The target is PII uridylyl-transferase from Pasteurellaceae, an enzyme of bacterial nitrogen regulation, and the sequence used here may cover just one of its domains.

Target sequence: MRFLNLDKTDQTEMELFALDRAGLLADVSAVFCELELNLCNAKITTIGEKAEDFFILTNKEDRALNEMERKALLERLLHILN

The binder is a nanobody of 118 residues, numbered sequentially along the chain and not by an antibody scheme.

Starting nanobody: EVQLVESGGGLVQPGGSLRLSCAASGYTYSFDLMGWYRQAPGKGREFVAAIFLSGSADYADSVKGRFTISRDNSKNTVYLQMNSLRAEDTAVYYCAAISYREGLKFYWGQGTQVTVSS

The two are predicted to dock like this:
Amino acid sequence: MRFLNLDKTDQTEMELFALDRAGLLADVSAVFCELELNLCNAKITTIGEKAEDFFILTNKEDRALNEMERKALLERLLHILN
Amino acid sequence: EVQLVESGGGLVQPGGSLRLSCAASGYTYSFDLMGWYRQAPGKGREFVAAIFLSGSADYADSVKGRFTISRDNSKNTVYLQMNSLRAEDTAVYYCAAISYREGLKFYWGQGTQVTVSS
Repeated sequence: MRFLNLDKTDQTEMELFALDRAGLLADVSAVFCELELNLCNAKITTIGEKAEDFFILTNKEDRALNEMERKALLERLLHILN
Repeated sequence: EVQLVESGGGLVQPGGSLRLSCAASGYTYSFDLMGWYRQAPGKGREFVAAIFLSGSADYADSVKGRFTISRDNSKNTVYLQMNSLRAEDTAVYYCAAISYREGLKFYWGQGTQVTVSS
């Protein structure tokens, strides 16, 4: 997983690279819901057995996630990706 | 009401050291992530360091090797040991904390001034 264009203040762009499996998107979406993040846009892509998903997110204030918020999101997502 | 209160700021000469503390009150549980930001005059807030409940820590490149973050989970307190201070470290330092229980609820302290000057 990685964050792109970190200089933006209005939204956060995130790429997810994982082995595709049943329930992957549902688990990722549950983390966004738990952390009360807004999903502004998503591009869901599977190449072979790999998911290459792209998400545009904002925090509760409709702004980009700051460094600590991104660290928190990464920690929670790593838990669900095994 | 949750409050984060910083202490330990002050005036110090280049090459000196300071230890900042931030105690949380009004929160029953341990914070999942605690850390520090700083803001120099005329600039935006800049990430300095963060520490997870597990003890895992991350640092901005500009402070790596000079600053050490630690926490006391029983006291909901985070510390920043600042060594080898430079003039460019002069800023207001803000304590920050996140609780996952409240949907990435982000808490800020009021700030403490650190001035590095001859």

The site on the target takes in a helical stretch from E67 to R76, the end of another helix at E34 and L35, and loop residues including E36, L37, K60 and N66. The nanobody meets it with framework residues and its three binding loops, CDR1, CDR2 and CDR3. All structures and outcomes here come from computation, and none has been measured. Each round modifies the current lead, initially the starting nanobody, and is judged against it.

## Round 1: position 106

Carrying F to Q at position 106, in CDR3, the modelled complex appears more stable than the starting one. The phenylalanine lies against target N66, M68 and E69, whereas the glutamine makes a hydrogen bond to N66. An amide may suit this partly polar spot better than an aromatic ring. Binder L104 also gains target L65, while the backbone of binder E102 and G103 loses its hydrogen bonds to K60. This variant becomes the current lead.

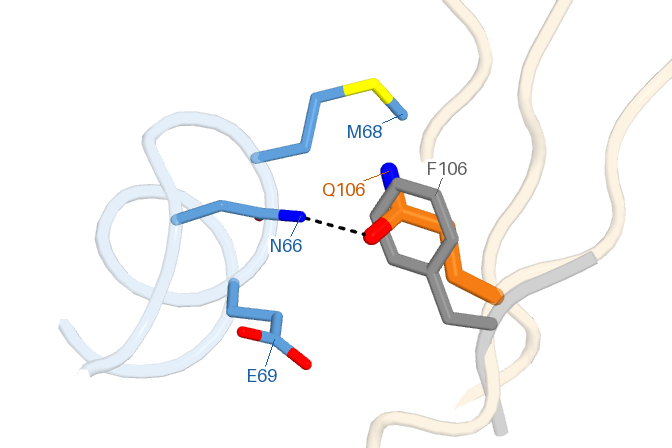
F to Q at position 106 beside target N66, M68 and E69, with the old side chain gray, the new one orange and target residues blue. These views use one predicted model apiece and draw its polar contacts as dashes; the description keeps to bonds found in a majority of the models.

## Round 2: positions 33 and 104

L to V at position 33 together with L to V at position 104 leaves the nanobody a much weaker binder in prediction. In the lead, L33 of CDR1 rests on target M68 and A72, and L104 of CDR3 touches L35, L37, L65 and E69. Valine shortens both side chains, and the variant finds no reliable placement. This round cannot divide the blame, and the pair is dropped.

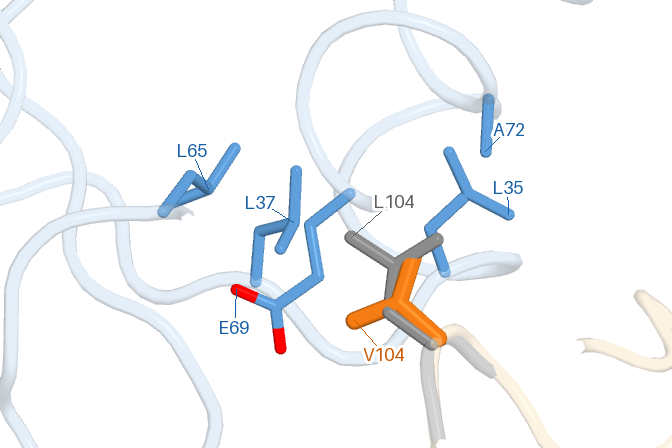
L to V at position 104, with target L35, L37, L65, E69 and A72.

## Round 3: position 33

For the variant with only L to V at position 33, we would expect binding to be weaker than the current lead's. Valine still reaches target M68 and A72, but binder L104 loses L65. The contacts offer little explanation beyond that small shift, and leucine stays.

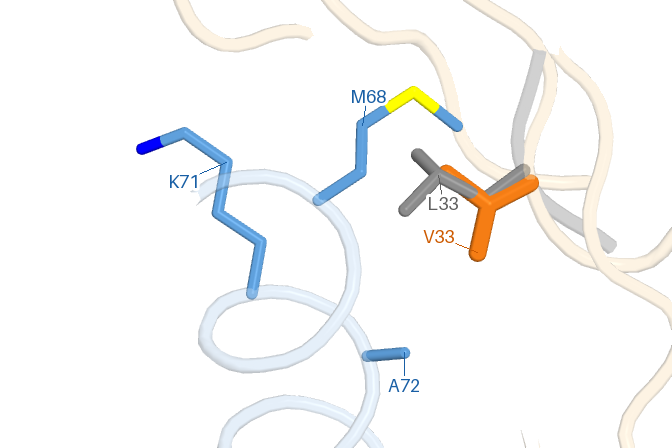
L to V at position 33, with target M68, K71 and A72.

## Round 4: positions 58 and 104

D to R at position 58, combined with L to F at position 104, is predicted to strongly disfavor complex formation. D58, in CDR2, forms a salt bridge with target K71, so arginine would set like charges together. Phenylalanine may also be too bulky for the leucine's place beside target L35 and L37. Either could explain why no convincing complex emerges, and neither is kept.

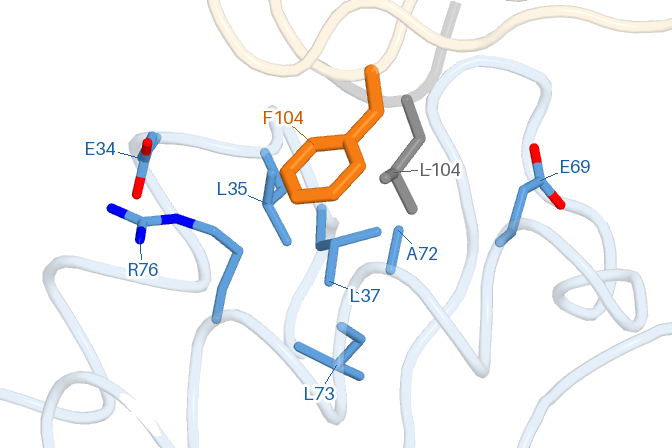
L to F at position 104, overlaid on the earlier design's pose, with target residues including L35, L37 and E69.

## Round 5: position 100

With Y to I at position 100, in CDR3, the modelled complex appears about as stable as the current lead's. Tyrosine spans target L35, A72, E75 and R76 and hydrogen-bonds to E75, while isoleucine keeps only L35 and R76. Binder I98 gains A72 and E102 regains its backbone bond to K60, but L33 loses A72 and L104 loses L37 and L65. The tyrosine's hydrogen bond thus seems dispensable. With no clear gain, the lead is unchanged.

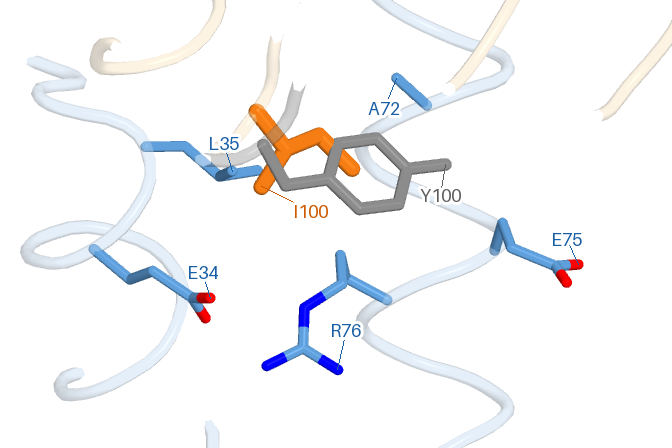
Y to I at position 100, with target E34, L35, A72, E75 and R76.

## Round 6: position 103

G to I at position 103 makes the nanobody a far weaker binder in the calculation. This CDR3 glycine only grazes target E34, L35 and E36, and the variant has no dependable binding position. A branched side chain may find no room there, or the loop may need a backbone shape that glycine adopts more easily. Glycine remains.

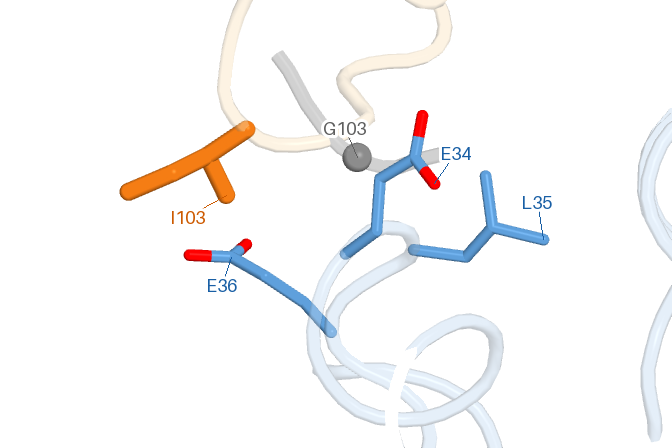
G to I at position 103, with target E34, L35 and E36.

## Round 7: position 35

For G to F at position 35, we would expect much weaker binding than the current lead's. Binder G35, at the end of CDR1, just brushes target M68, and the variant cannot be placed with confidence. The glycine probably leaves space for the methionine, which a ring would take away. The replacement is discarded.

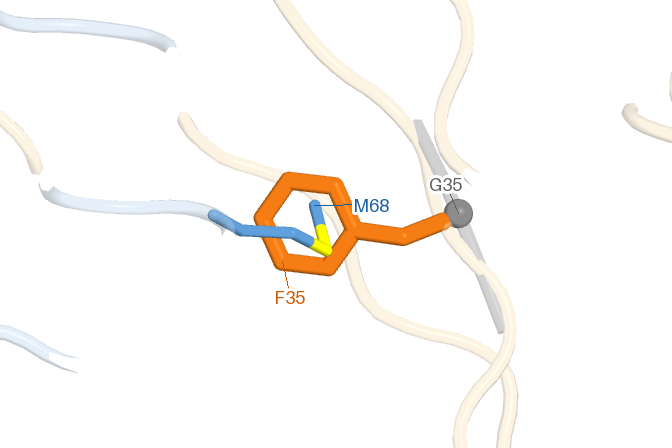
G to F at position 35, overlaid on the earlier design's pose, with target M68.

## Round 8: position 35

G to Y at position 35 is predicted to work heavily against complex formation. Tyrosine brings a hydroxyl that could in principle bond to a polar neighbor, yet again no credible complex results. Crowding of target M68 remains the likely cause, and the lead stands.

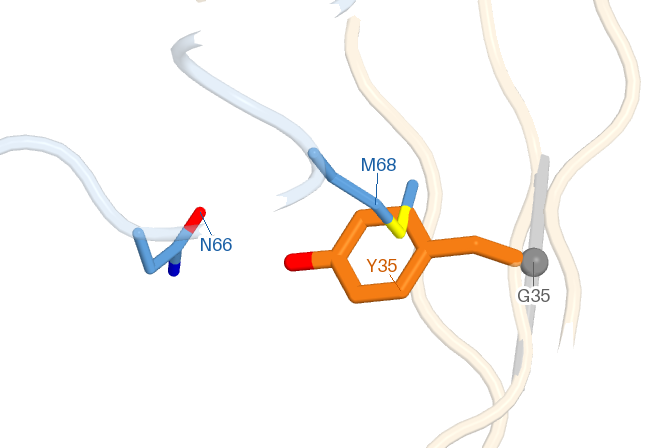
G to Y at position 35, overlaid on the earlier design's pose, with target N66 and M68.

## Round 9: positions 100 and 103

Carrying Y to R at position 100 and G to A at position 103, the computed complex appears far less stable than the current lead's. No well-defined arrangement is found. Arginine could pair with target E75, but it would also bring positive charge near R76, and even alanine may disturb the loop beside E34 to E36. Their effects cannot be separated, and both are set aside.

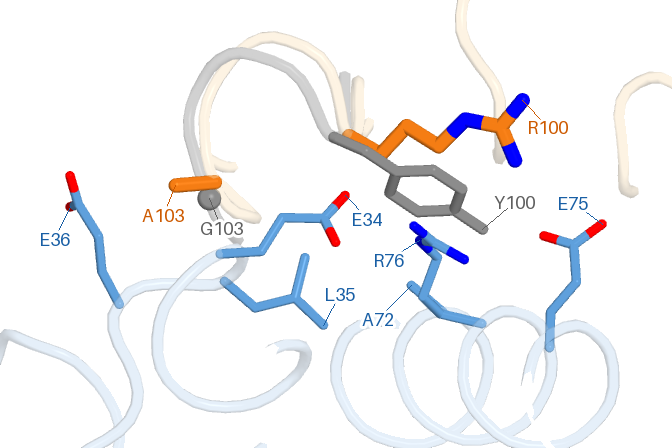
Y to R at position 100 and G to A at position 103, with target E34, L35, E36, A72, E75 and R76.

## Round 10: position 35

G to I at position 35 leaves a much weaker predicted binder, with no settled position on the target. An aliphatic side chain is normally a good partner for methionine, yet it fares like the aromatic ones. This suggests that the obstacle beside target M68 is bulk of any kind, and glycine is retained.

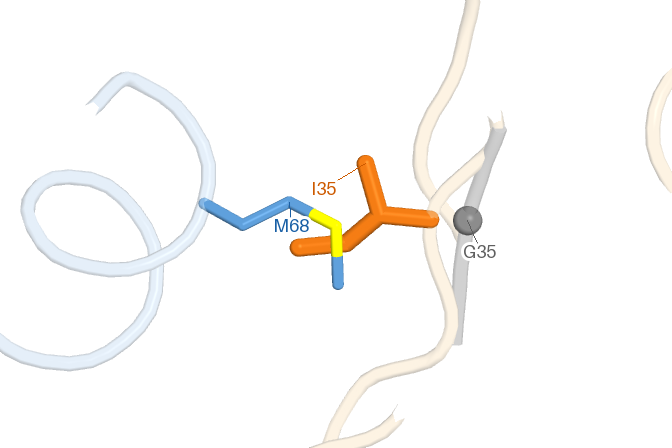
G to I at position 35, overlaid on the earlier design's pose, with target M68.

## Round 11: position 33

With L to P at position 33, we would expect binding to fall far below the current lead's. The variant yields no trustworthy complex. Proline lacks the leucine's reach toward target M68 and A72, and it also restricts the backbone and removes its amide hydrogen, which may distort CDR1. It is not adopted.

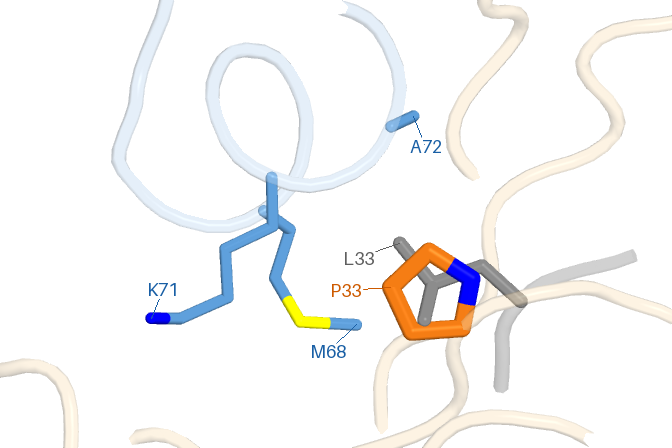
L to P at position 33, with target M68, K71 and A72.

## Round 12: position 100

Y to S at position 100 sharply disfavors complex formation in the model, leaving the placement uncertain. Serine keeps a hydroxyl but gives up the ring that covers target L35, A72 and R76. Since isoleucine is tolerated here, nonpolar bulk appears to matter more than a hydroxyl. The lead keeps its tyrosine.

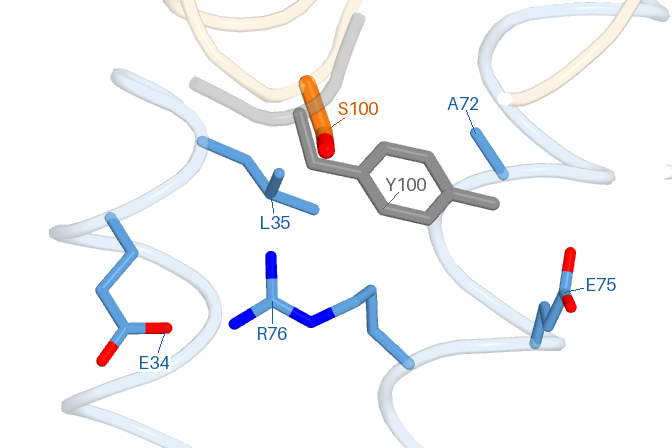
Y to S at position 100, with target E34, L35, A72, E75 and R76.

## Round 13: position 104

With L to R at position 104, the computed complex appears much less stable than the current lead's, and its geometry is unresolved. Although target E69 offers an opposite charge, the leucine's other partners are L35, L37 and L65. A long, charged side chain probably fits poorly among them, so leucine stays.

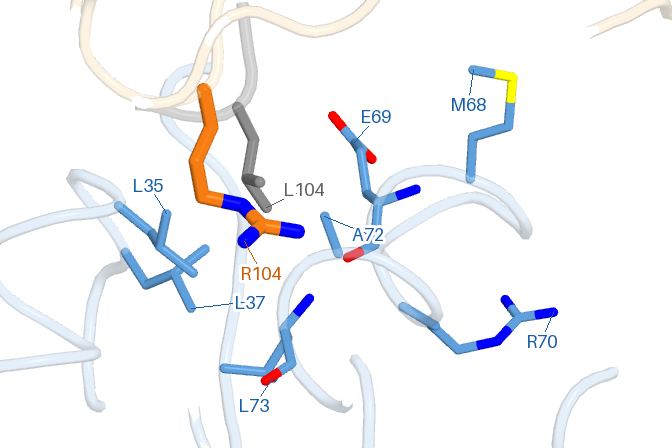
L to R at position 104, overlaid on the earlier design's pose, with target residues including L35, L37 and E69.

## Round 14: positions 97 and 100

A to S at position 97 with Y to S at position 100 gives a far weaker binder in prediction, again without a reliable placement. A97, in CDR3, has only marginal contact with target M68. Serine at 100 produces such a loss by itself, so all we learn about serine at 97 is that it brings no rescue. Neither is carried forward.

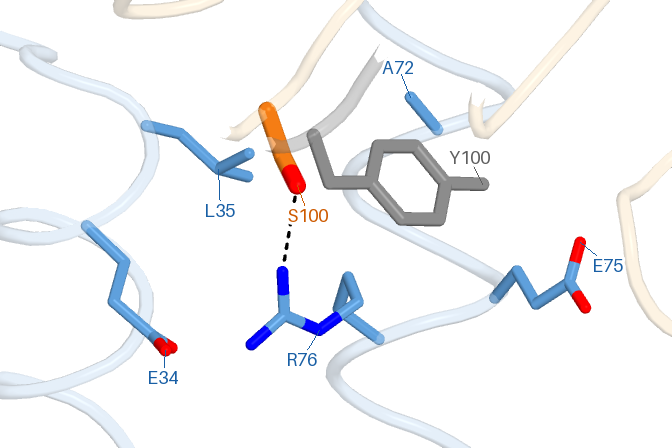
Y to S at position 100, with target E34, L35, A72, E75 and R76.

## Round 15: positions 33 and 100

For the variant with L to V at position 33 and Y to I at position 100, we would expect stronger binding than the current lead's. V33 keeps target M68 and A72 and adds K71. I100 touches E34, A72 and R76, giving up the tyrosine's contacts with L35 and E75.

The surrounding interface shifts as well. Binder S56, in CDR2, now hydrogen-bonds to K71 through both backbone and side chain. In the framework, Y37 trades its bonds to N66 and the M68 backbone for a new one to E67, and F47 loses M68. Separately, the valine is unfavorable and the isoleucine neutral, so the gain belongs to the pair. Perhaps shrinking both side chains lets the nanobody settle differently against the helix. The double variant becomes the current lead.

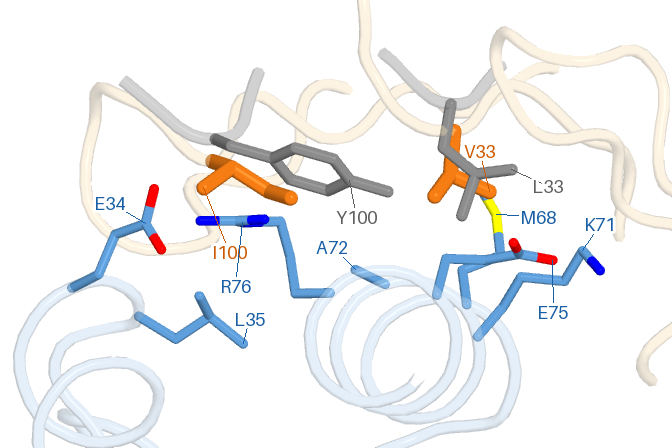
L to V at position 33 and Y to I at position 100, with target E34, L35, M68, K71, A72, E75 and R76.

## Round 16: position 104

L to V at position 104 is predicted to greatly hinder complex formation. In this lead, the leucine lies against target L35, L37 and E69, and with valine no convincing complex remains. Made alone this time, the replacement suggests that nonpolar character is not enough and that leucine's length or shape matters. The lead is unchanged.

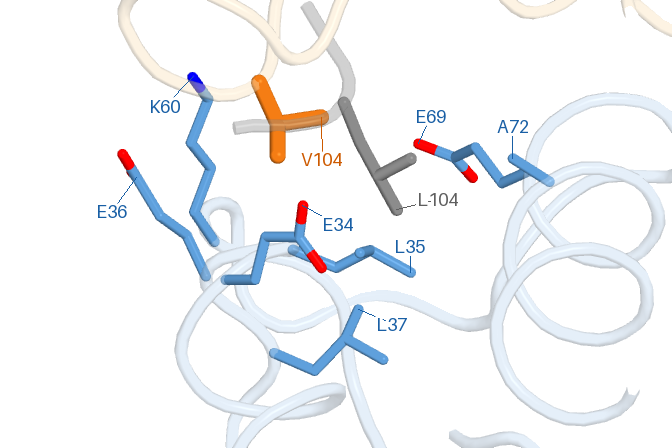
L to V at position 104, overlaid on the earlier design's pose, with target residues including L35, L37 and E69.

## Round 17: position 52

Carrying F to A at position 52, in CDR2, the modelled complex appears more stable than the current lead's. The phenylalanine by now touches only target E75, and alanine preserves that contact. Binder S54 gains a hydrogen bond to E75 as S56 loses its own, and I100 picks up target L35. Removing a large ring from beside a carboxylate may let the loop's polar groups approach it more comfortably. This variant becomes the current lead.

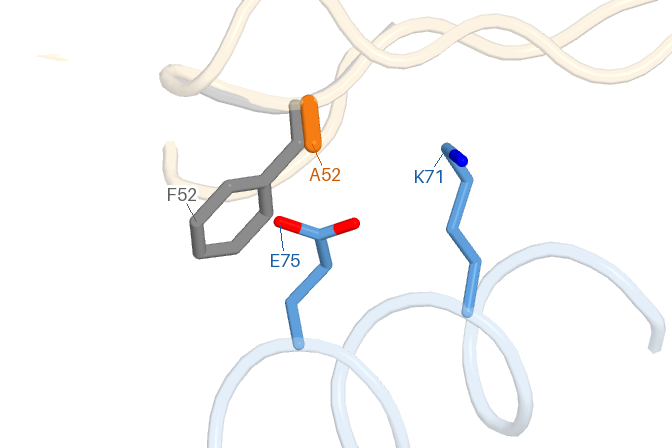
F to A at position 52, with target K71 and E75.

## Round 18: position 30

S to P at position 30 leaves the nanobody an about equally good binder in prediction. Neither residue makes lasting contact with the target from this part of CDR1, which probably explains why proline is tolerated. Binder L104 gains a contact with target L37, without clear benefit, and serine is kept.

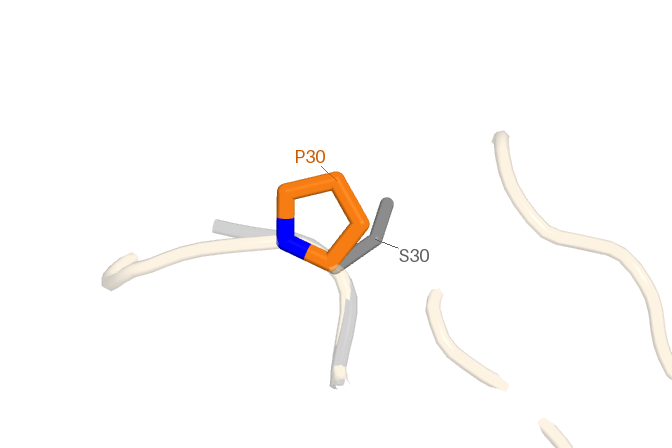
S to P at position 30, with no target residue near enough to be drawn.

## The resulting design

The best design overall is that of round 17, which carries L to V at position 33, F to A at position 52, Y to I at position 100 and F to Q at position 106. It is predicted to bind far better than the starting nanobody, although its modelled interface is only moderately certain.

Final sequence: EVQLVESGGGLVQPGGSLRLSCAASGYTYSFDVMGWYRQAPGKGREFVAAIALSGSADYADSVKGRFTISRDNSKNTVYLQMNSLRAEDTAVYYCAAISIREGLKQYWGQGTQVTVSS

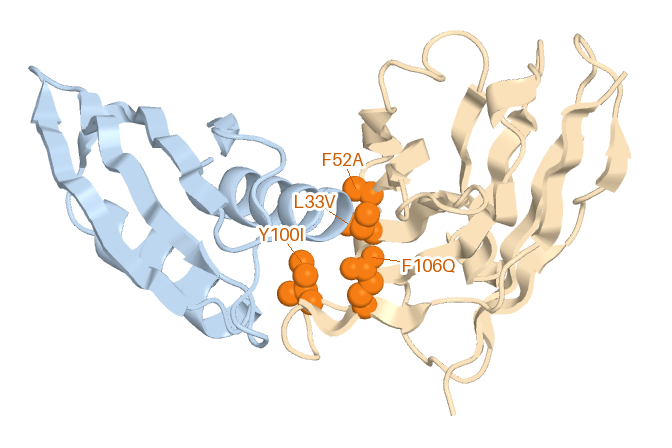
The whole final complex, with the target pale blue, the binder pale orange and side chains that differ from the start as orange spheres.

## What this target wants from a binder

The predictions favor a nonpolar surround for target M68, supplied by binder V33, A96, I98 and the ring of Y37, with glycine at position 35 leaving room. Beside target L35, they favor leucine at 104, glycine at 103 and a sizeable nonpolar residue at 100. Isoleucine at 100 and valine at 33 help when introduced together.

Around this core, the favored design meets polar groups with polar partners. Binder Q106 bonds to target N66, Y37 to E67, S56 and the acidic D58 to K71, and S54 to E75, while the backbone at 102 and 103 holds K60. Glutamine at 106 and alanine at 52 are each preferred to phenylalanine.

The predictions argue against bulky residues at 35, isoleucine at 103, proline at 33, serine at 100, and valine or arginine at 104. Arginine at 58 or 100, alanine at 103 and phenylalanine at 104 are also suspect, though each is tested only alongside another replacement.